Researcher: The target is Cytotoxin, from unclassified Candidatus Omnitrophota: MIKRIILADPLKKKLKDKKALPQQVKEKFCWCIERLFENDNRPSLRNKKIQGTENYWEFSITMNYRCVYRKDQDTAFILEIGKHEDVF

The starting nanobody, numbered sequentially along its chain, is: QVQLVESGGRLVQTGGSLRLSCAASGDISSLDMNGWFRQAPGKEREFVAAINLILGITYYADSVAGRFTISRDNAKNTVALQMNSLKPEDTAIYYCAADDVWTLSDEYDYWGQGTQVTVSS

A model of the two together, with the target as the first chain:
């Protein structure tokens, strides 16, 4: 169960920038984070481990956007939000 | 370092309203969370409400949801707690708290000195 979330500094800038991400994506990201606090294994979150990595995870925010994070015990380090094709 | 100063605590009657304010100063650019905790005599400190400073998301304890509203004034670096429909069980010292991590636990790094709220029957 995730108890703490740490946002990477570049992501904080992206979230504060009014033009970097669609507002709908920011709002849905907030919804996803709340679900991560409740239960990071929720099916509706579509949370999955990134193939070929040890501790990297992803969840879909919308059809076109996803969030990549690293999980260490009860802490989620949120690394990036971007379009599926742009982040990989 | 971050300094937090609460204000607004006083005696009010059951059913009344009260607005608490928390002013933040110092190295505040790194803060992710700002919120309120309370402690009644003989009880453990409990979460009341918080706002995420990056996205503006608000959080409320079940016991205050629908009665309390947390808000932020970015221009003045203040966070306010509007408390409506007050009950005797809301009597407590209310602490402003802030942290550079997104969490709802009471493990915040920065705390104010507290402001007393007393709700009489």
């Amino acid at each position: 169960m995730i108890k703490r979330i740490i946002l990477a500094d570049p992501l904080k800038k992206k979230l504060k920038d009014k033009k970097a991400l669609p507002q709908q994506v920011k709002e849905k990201f907030c919804w996803c984070i709340e679900r991560l606090f409740e239960n990071d294994n929720r099916p509706s979150l579509r949370n999955k481990k990134i193939q070929g990595t040890e501790n990297y995870w992803e969840f879909s925010i919308t059809m076109n956007y996803r969030c990549v994070y690293r999980k260490d015990q009860d802490t989620a380090f949120i690394l990036e939000i971007g379009k599926h094709e742009d982040v990989f | 370092q971050v300094q937090l100063v609460e204000s607004g605590g006083r005696l009010v009657q059951t059913g009344g309203s009260l607005r608490l304010s928390c002013a933040a100063s110092g190295d505040i650019s790194s803060l992710d969370m700002n919120g309120w905790f309370r402690q009644a005599p003989g009880k453990e400190r409990e979460f009341v409400a918080a706002i995420n400073l990056i996205l503006g998301i608000t959080y409320y304890a079940d016991s205050v949801a629908g009665r309390f509203t947390i808000s932020r004034d970015n221009a003045k670096n203040t966070v306010a707690l509007q408390m409506n429909s007050l009950k005797p069980e809301d009597t407590a010292i209310y602490y402003c708290a802030a942290d550079d991590v997104w969490t709802l636990s009471d493990e915040y790094d920065y705390w104010g000195q507290g402001t007393q709220v007393t709700v009489s029957s």

Modeller: All structures and binding effects discussed here are computed predictions, not measurements.

Researcher: With W102→I and L104→F in the nanobody's CDR3, is binding tightened or loosened?

Modeller: Loosened, by the look of the prediction. W102 lies against target I5, L7, I33 and F37 and makes a backbone-to-backbone hydrogen bond with I5, while binder L104 has no steady partner. The variant cannot be placed reliably, so its contacts offer no explanation. The starting design remains our template, the best so far and the basis for new mutations.

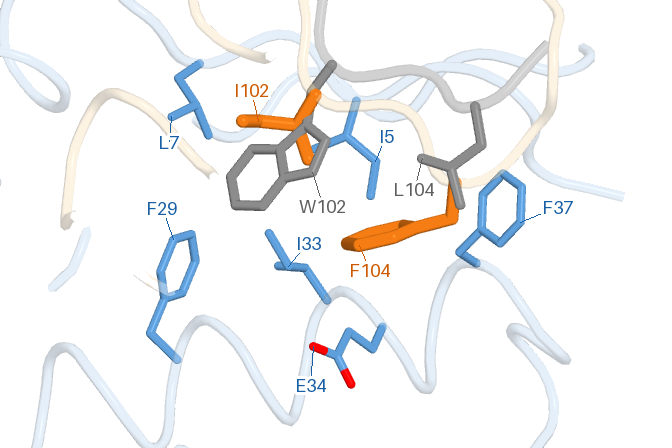
W102→I and L104→F near target I5, L7, I33 and F37, with old side chains grey, new ones orange and target residues blue. In every panel, a dashed line is a polar contact in that particular model; some don't hold up in repeat predictions, and the text doesn't count them.

Researcher: How do D32→M in CDR1 and W102→H affect the thermodynamic favourability of binding?

Modeller: It is predicted to go down. D32 forms a salt bridge with target K12, which neutral methionine cannot replace, and histidine offers less nonpolar surface than tryptophan. Either could matter, but there is no dependable pose to check. The template stays.

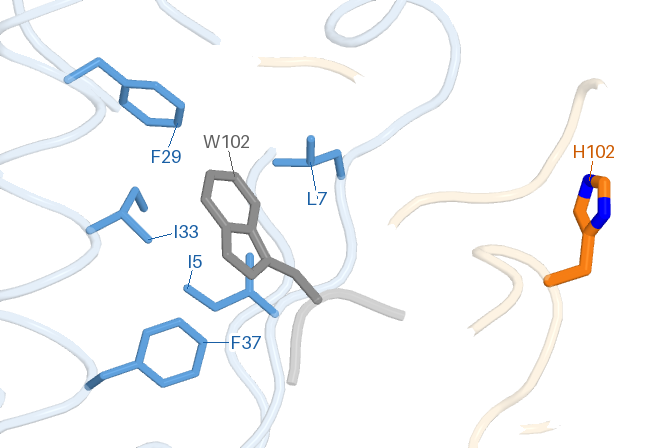
W102→H laid onto the template's pose, beside target I5, L7, I33 and F37.

Researcher: Does pairing V101→F with W102→R in CDR3 sacrifice binding strength?

Modeller: Yes, predicted strength is sacrificed, and neither is kept. V101 rests against target R4 and I6. The new contacts are uncertain, but phenylalanine may crowd that spot, and arginine would bring a charge to the hydrophobic patch that W102 covers.

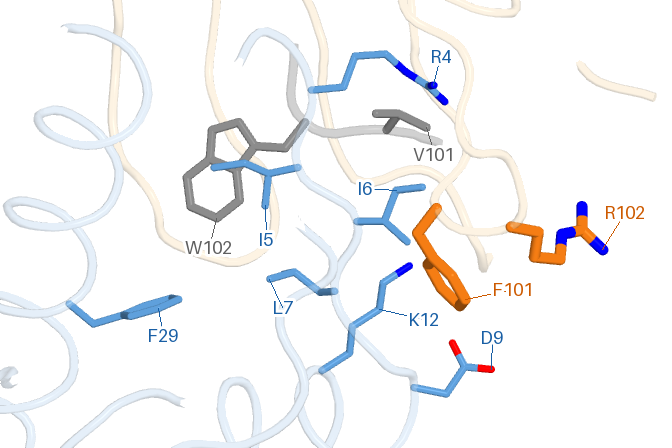
V101→F and W102→R overlaid on the template's pose, near target R4, I5, I6 and L7.

Researcher: Is the variant with S30→G in CDR1 and I54→V in CDR2 predicted to improve on the template?

Modeller: No, it is a step backward. Binder S30 only grazes target K12, whereas I54 sits against target L7, L15 and K16. Valine shortens that hydrophobic reach and glycine may make its loop more flexible, though without a clear pose both explanations are guesses.

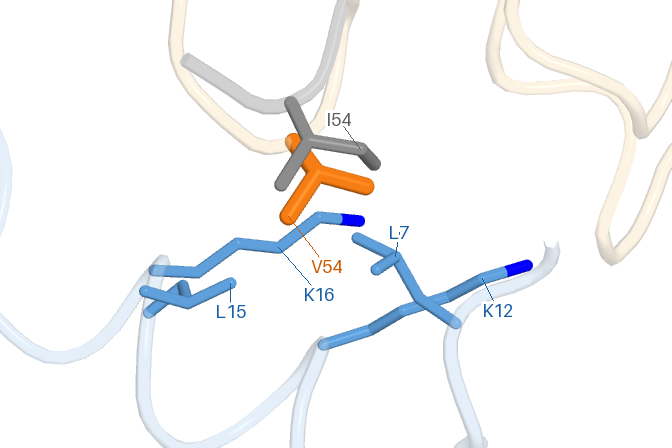
I54→V beside target L7, K12, L15 and K16.

Researcher: Do I57→T and Y59→W in CDR2 tighten or loosen binding?

Modeller: Seemingly neither, in the prediction, so the template stands. I57 touches target C30, and Y59 brushes target E34 and F37. A smaller, more polar residue at 57 and a larger ring at 59 appear tolerated together, although where they settle is unresolved.

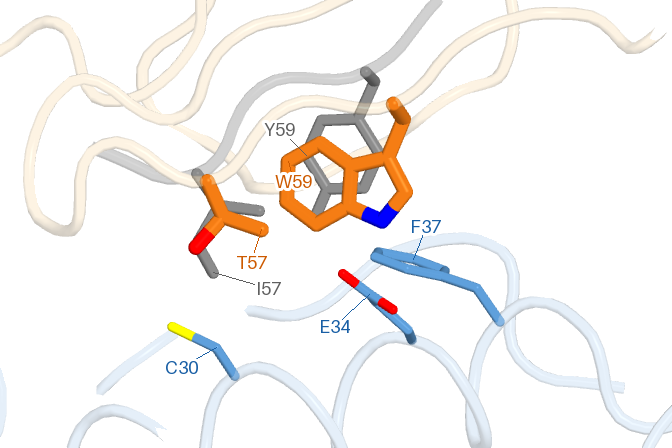
I57→T and Y59→W near target C30, E34 and F37.

Researcher: What do L55→I in CDR2 and W102→F do to the favourability of binding?

Modeller: Computed favourability goes down, and both are dropped. L55 nestles against target L15, F29 and C30. Both replacements remain hydrophobic, so shape may be the issue: isoleucine branches closer to the backbone than leucine, and phenylalanine has a smaller ring system than tryptophan. No trustworthy pose separates these possibilities.

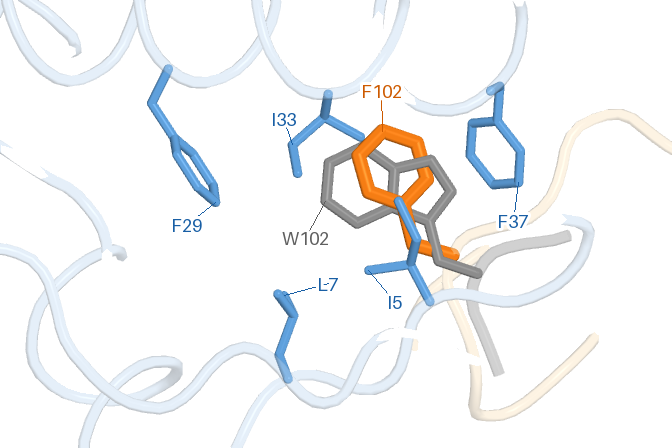
W102→F beside target I5, L7, I33 and F37.

Researcher: Do I57→S and W102→I together cost binding strength?

Modeller: No, predicted strength is roughly preserved, leaving the template unchanged. S57 still touches target C30. I102 keeps the backbone hydrogen bond and the contacts with target I5, L7 and F37, but loses I33, while binder V101 loses target R4. The large tryptophan ring therefore seems dispensable in this setting.

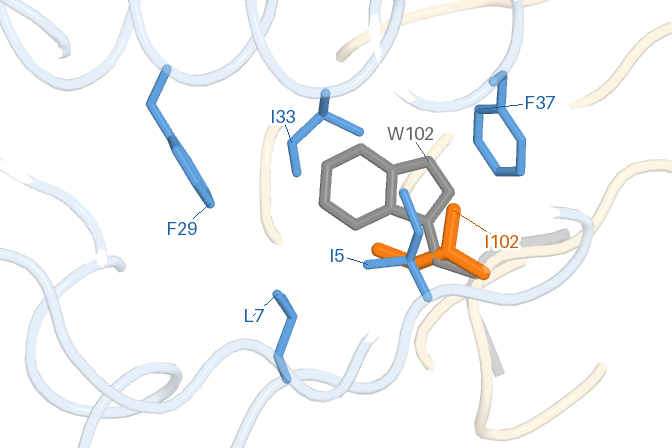
W102→I among target I5, L7, F29, I33 and F37.

Researcher: Is W102→I with E107→T, also in CDR3, expected to beat the template?

Modeller: Yes, it is a predicted improvement and becomes the template. I102 retains the backbone bond and lies against target I5 and L7, giving up I33 and F37. Binder L104 now reaches target F37, and binder L55 gains target L7, so the hydrophobic patch is shared differently. Position 107 has no steady contact before or after. Removing its charge may help indirectly, but the contacts do not show how.

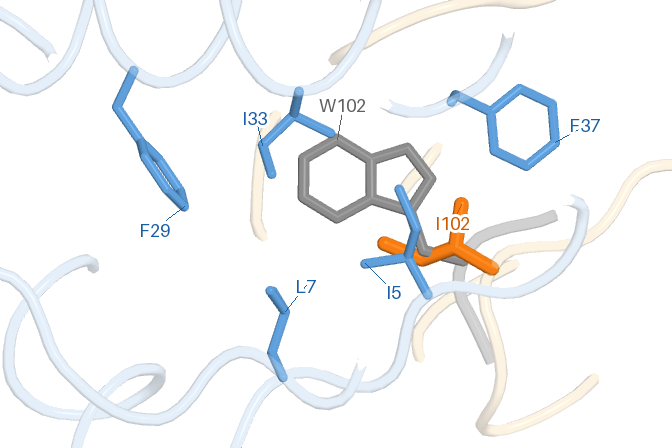
W102→I with target I5, L7, I33 and F37.

Researcher: With V101→D and I102→T on this new template, is binding tighter or looser?

Modeller: Looser, as modelled, so neither is retained. V101 meets target R4 and I6, and I102 meets target I5 and L7. Aspartate could in principle pair with R4, but no reliable pose supports that. Both mutations add polarity against largely nonpolar partners, a plausible cost.

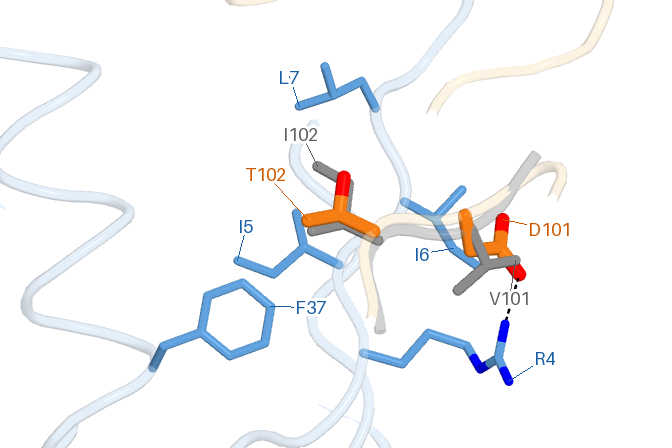
V101→D and I102→T near target R4, I5, I6 and L7.

Researcher: How does binding favourability respond to L53→F in CDR2 and T103→L in CDR3?

Modeller: It falls sharply in the prediction, and the template holds. L53 has no regular target partner, but T103 hydrogen-bonds to the backbone of target K3. Leucine lacks threonine's hydroxyl, which makes that bond a suspect. The variant's placement is uncertain, however, and the added ring at 53 could contribute.

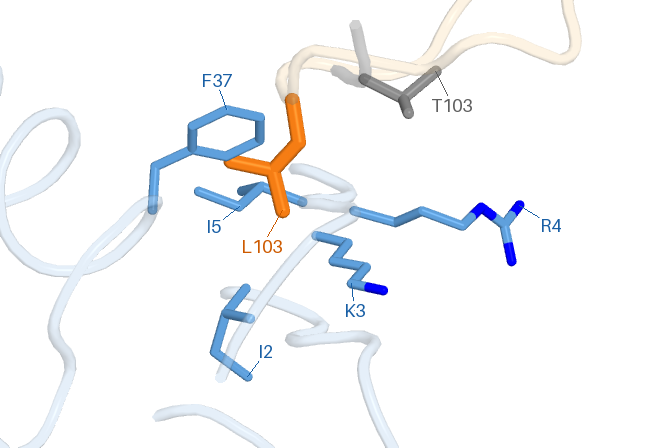
T103→L laid onto the template's pose, near target K3, R4 and I5.

Researcher: Does I57→A with T103→L sacrifice binding strength?

Modeller: Yes, a great deal of predicted strength, so both are discarded. In this template, I57 spans target C30, I33 and E34, and alanine would cover less of that helix. No convincing pose emerges, but a heavy loss with a different partner mutation adds to the suspicion on T103→L.

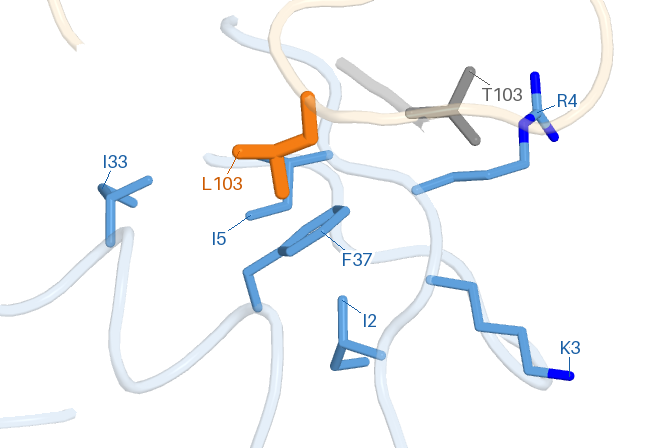
T103→L overlaid on the template's pose, beside target I2, K3, R4 and I5.

Researcher: Is L55→F with T103→V predicted to be an improvement?

Modeller: No, it is a large step backward. Valine is close to threonine in shape but cannot offer a side-chain hydrogen bond to target K3. Meanwhile, phenylalanine may be too bulky where L55 fits among target L7, L15, F29 and C30. The new arrangement is unresolved, and either mutation could be responsible.

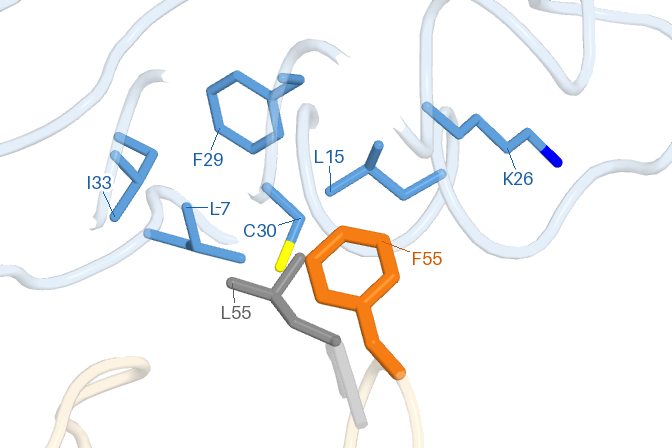
L55→F among target L7, L15, F29 and C30.

Researcher: Do I102→L and T103→V tighten or loosen binding?

Modeller: They loosen it greatly, according to the prediction, and the template stays. Leucine keeps the hydrophobic character that I102 presents to target I5 and L7, though the variant has no dependable pose. Every variant lacking the T103 hydroxyl has fared far worse, which suggests its bond to target K3 matters, even though T103 is never changed alone.

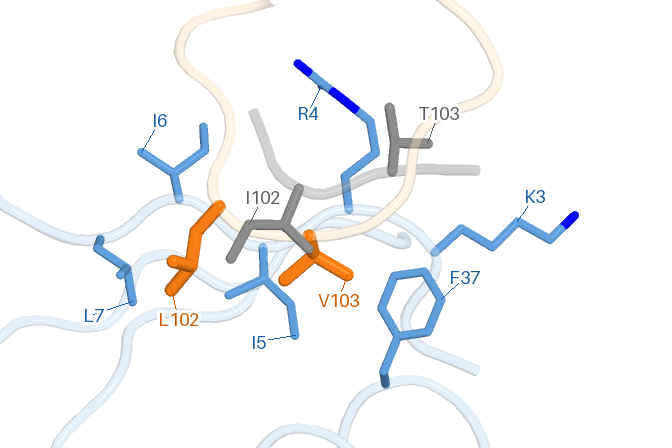
I102→L and T103→V laid onto the template's pose, near target K3, R4, I5 and L7.

Researcher: How is the favourability of binding affected by N52→H in CDR2 and L104→F?

Modeller: Predicted favourability goes up substantially, and this becomes the template. N52 has no steady contact, whereas H52 lightly touches target L7. F104 keeps leucine's contact with target F37, now pairing aromatic rings. Binder I102 trades target L7 for F37, and binder S30 gains a backbone hydrogen bond to target K12. Neither mutation can take sole credit. I102 and F104 together fare worse on the starting design, so their value seems to depend on H52, T107 or both.

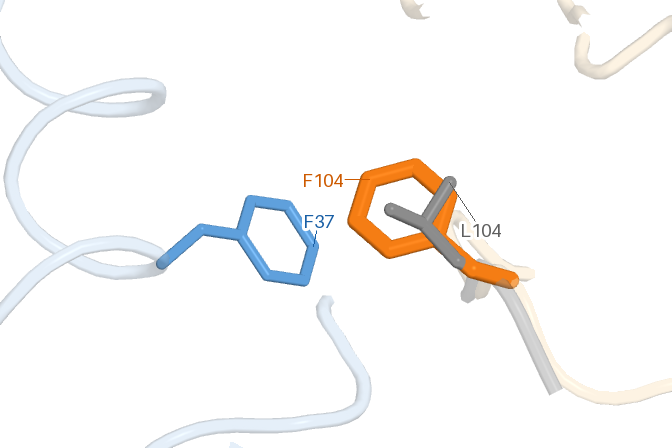
L104→F beside target F37.

Researcher: Do V101→I and F104→Y give up binding strength?

Modeller: Yes, modelled strength drops, and neither is adopted. I101 touches target R4 and I6 just as valine does, but Y104 loses steady contact with target F37. Tyrosine's hydroxyl may be hard to accommodate at a spot that accepts nonpolar leucine and phenylalanine, though a cost from I101 cannot be excluded.

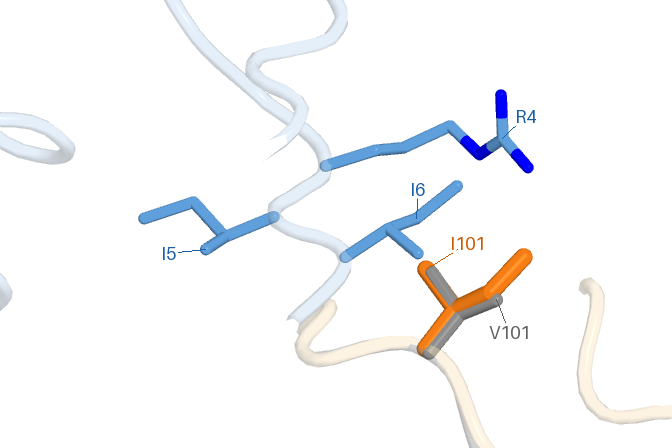
V101→I beside target R4, I5 and I6.

Researcher: Is the variant with I54→L and L55→F expected to improve on the template?

Modeller: No, it is predicted to be far worse. Here I54 lies along target K12, L15 and K16, and L55 against target L7, F29 and C30. The variant cannot be positioned with confidence. Since both residues stay hydrophobic, I infer that this surface is sensitive to branching or bulk.

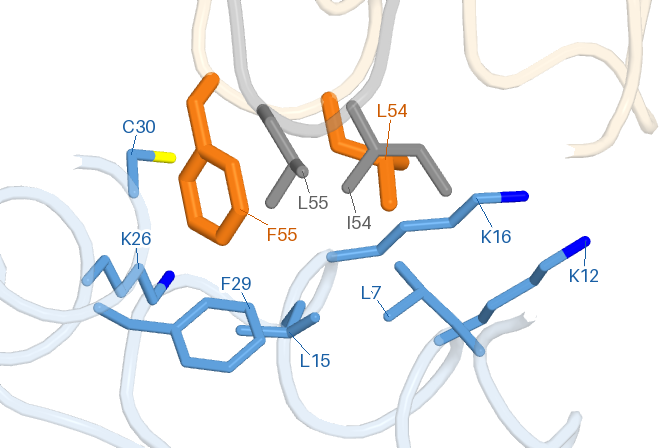
I54→L and L55→F near target L7, K12, L15, K16, F29 and C30.

Researcher: With I57→S and T58→R in CDR2, is binding tightened or loosened?

Modeller: Tightened, by the look of the model, and both join the template. S57 keeps target C30 but gives up I33 and E34. Binder L55 regains target L15, while binder S30 loses its bond to target K12. Position 58 has no steady contact as either threonine or arginine. The smaller serine may let the loop settle differently, but the contacts do not clearly explain the gain.

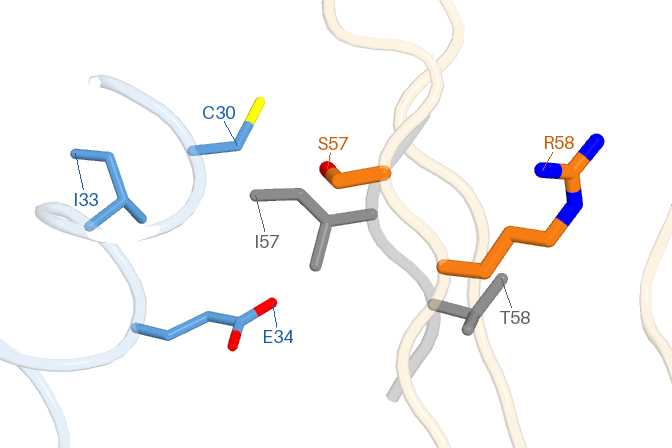
I57→S and T58→R near target C30, I33 and E34.

Researcher: What happens to binding favourability with I54→L and I102→V?

Modeller: It is predicted to fall steeply, so the template is retained. L54 still meets target K12, L15 and K16, and V102 keeps the backbone bond and the contacts with target I5 and F37. Binder L55 loses target L7, which hardly explains so large a drop. I54→L appears in both this and an earlier heavy loss, suggesting that branching there matters.

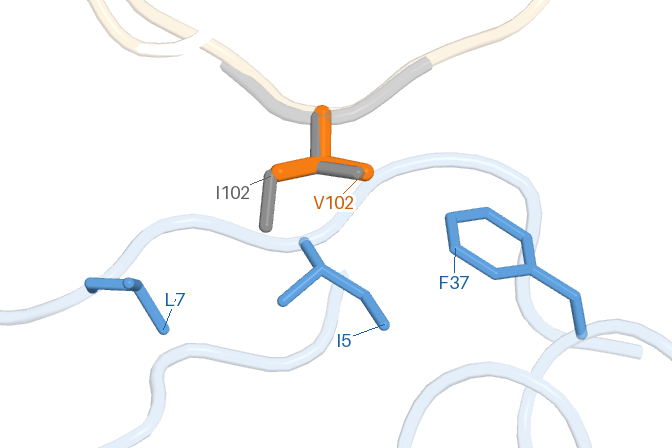
I102→V beside target I5, L7 and F37.

Researcher: Which design is best overall?

Modeller: The one carrying N52→H, I57→S, T58→R, W102→I, L104→F and E107→T. It is predicted to bind far better than the start, with a confidently modelled interface. Its sequence is: QVQLVESGGRLVQTGGSLRLSCAASGDISSLDMNGWFRQAPGKEREFVAAIHLILGSRYYADSVAGRFTISRDNAKNTVALQMNSLKPEDTAIYYCAADDVITFSDTYDYWGQGTQVTVSS

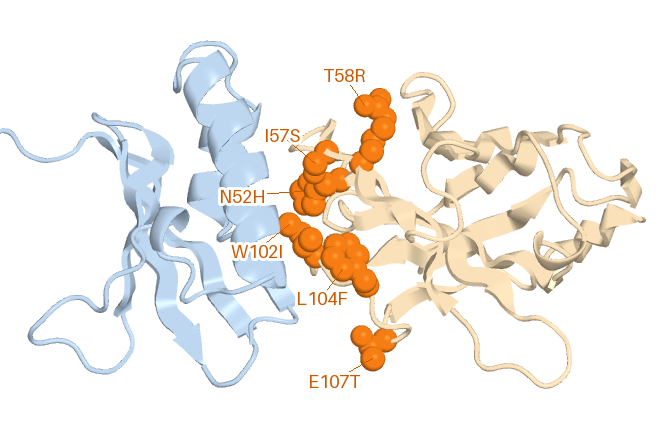
The whole final complex, with the target pale blue, the binder pale orange and side chains that differ from the start as orange spheres.

Researcher: What does this target want from a binder?

Modeller: The predictions favour a CDR3 that follows the target's N-terminal strand: V101 against target R4 and I6, hydrophobic I102 bonded through its backbone to target I5, and T103 offering a hydroxyl to the backbone of target K3. Nonpolar F104 joins I102 on target F37.

In CDR2, they favour aliphatic I54 against target K12, L15 and K16, and L55 against target L7, L15, F29 and C30. A small serine at 57 suffices for target C30, while acidic D32 in CDR1 pairs with target K12. Binder H52, R58 and T107 accompany gains but make little or no direct contact.

Because the mutations come in pairs, individual blame is tentative. The predictions argue most strongly against removing the hydroxyl at binder position 103, or placing leucine at 54 or phenylalanine at 55. They also discourage polar or charged side chains at 101 and 102, and tyrosine at 104.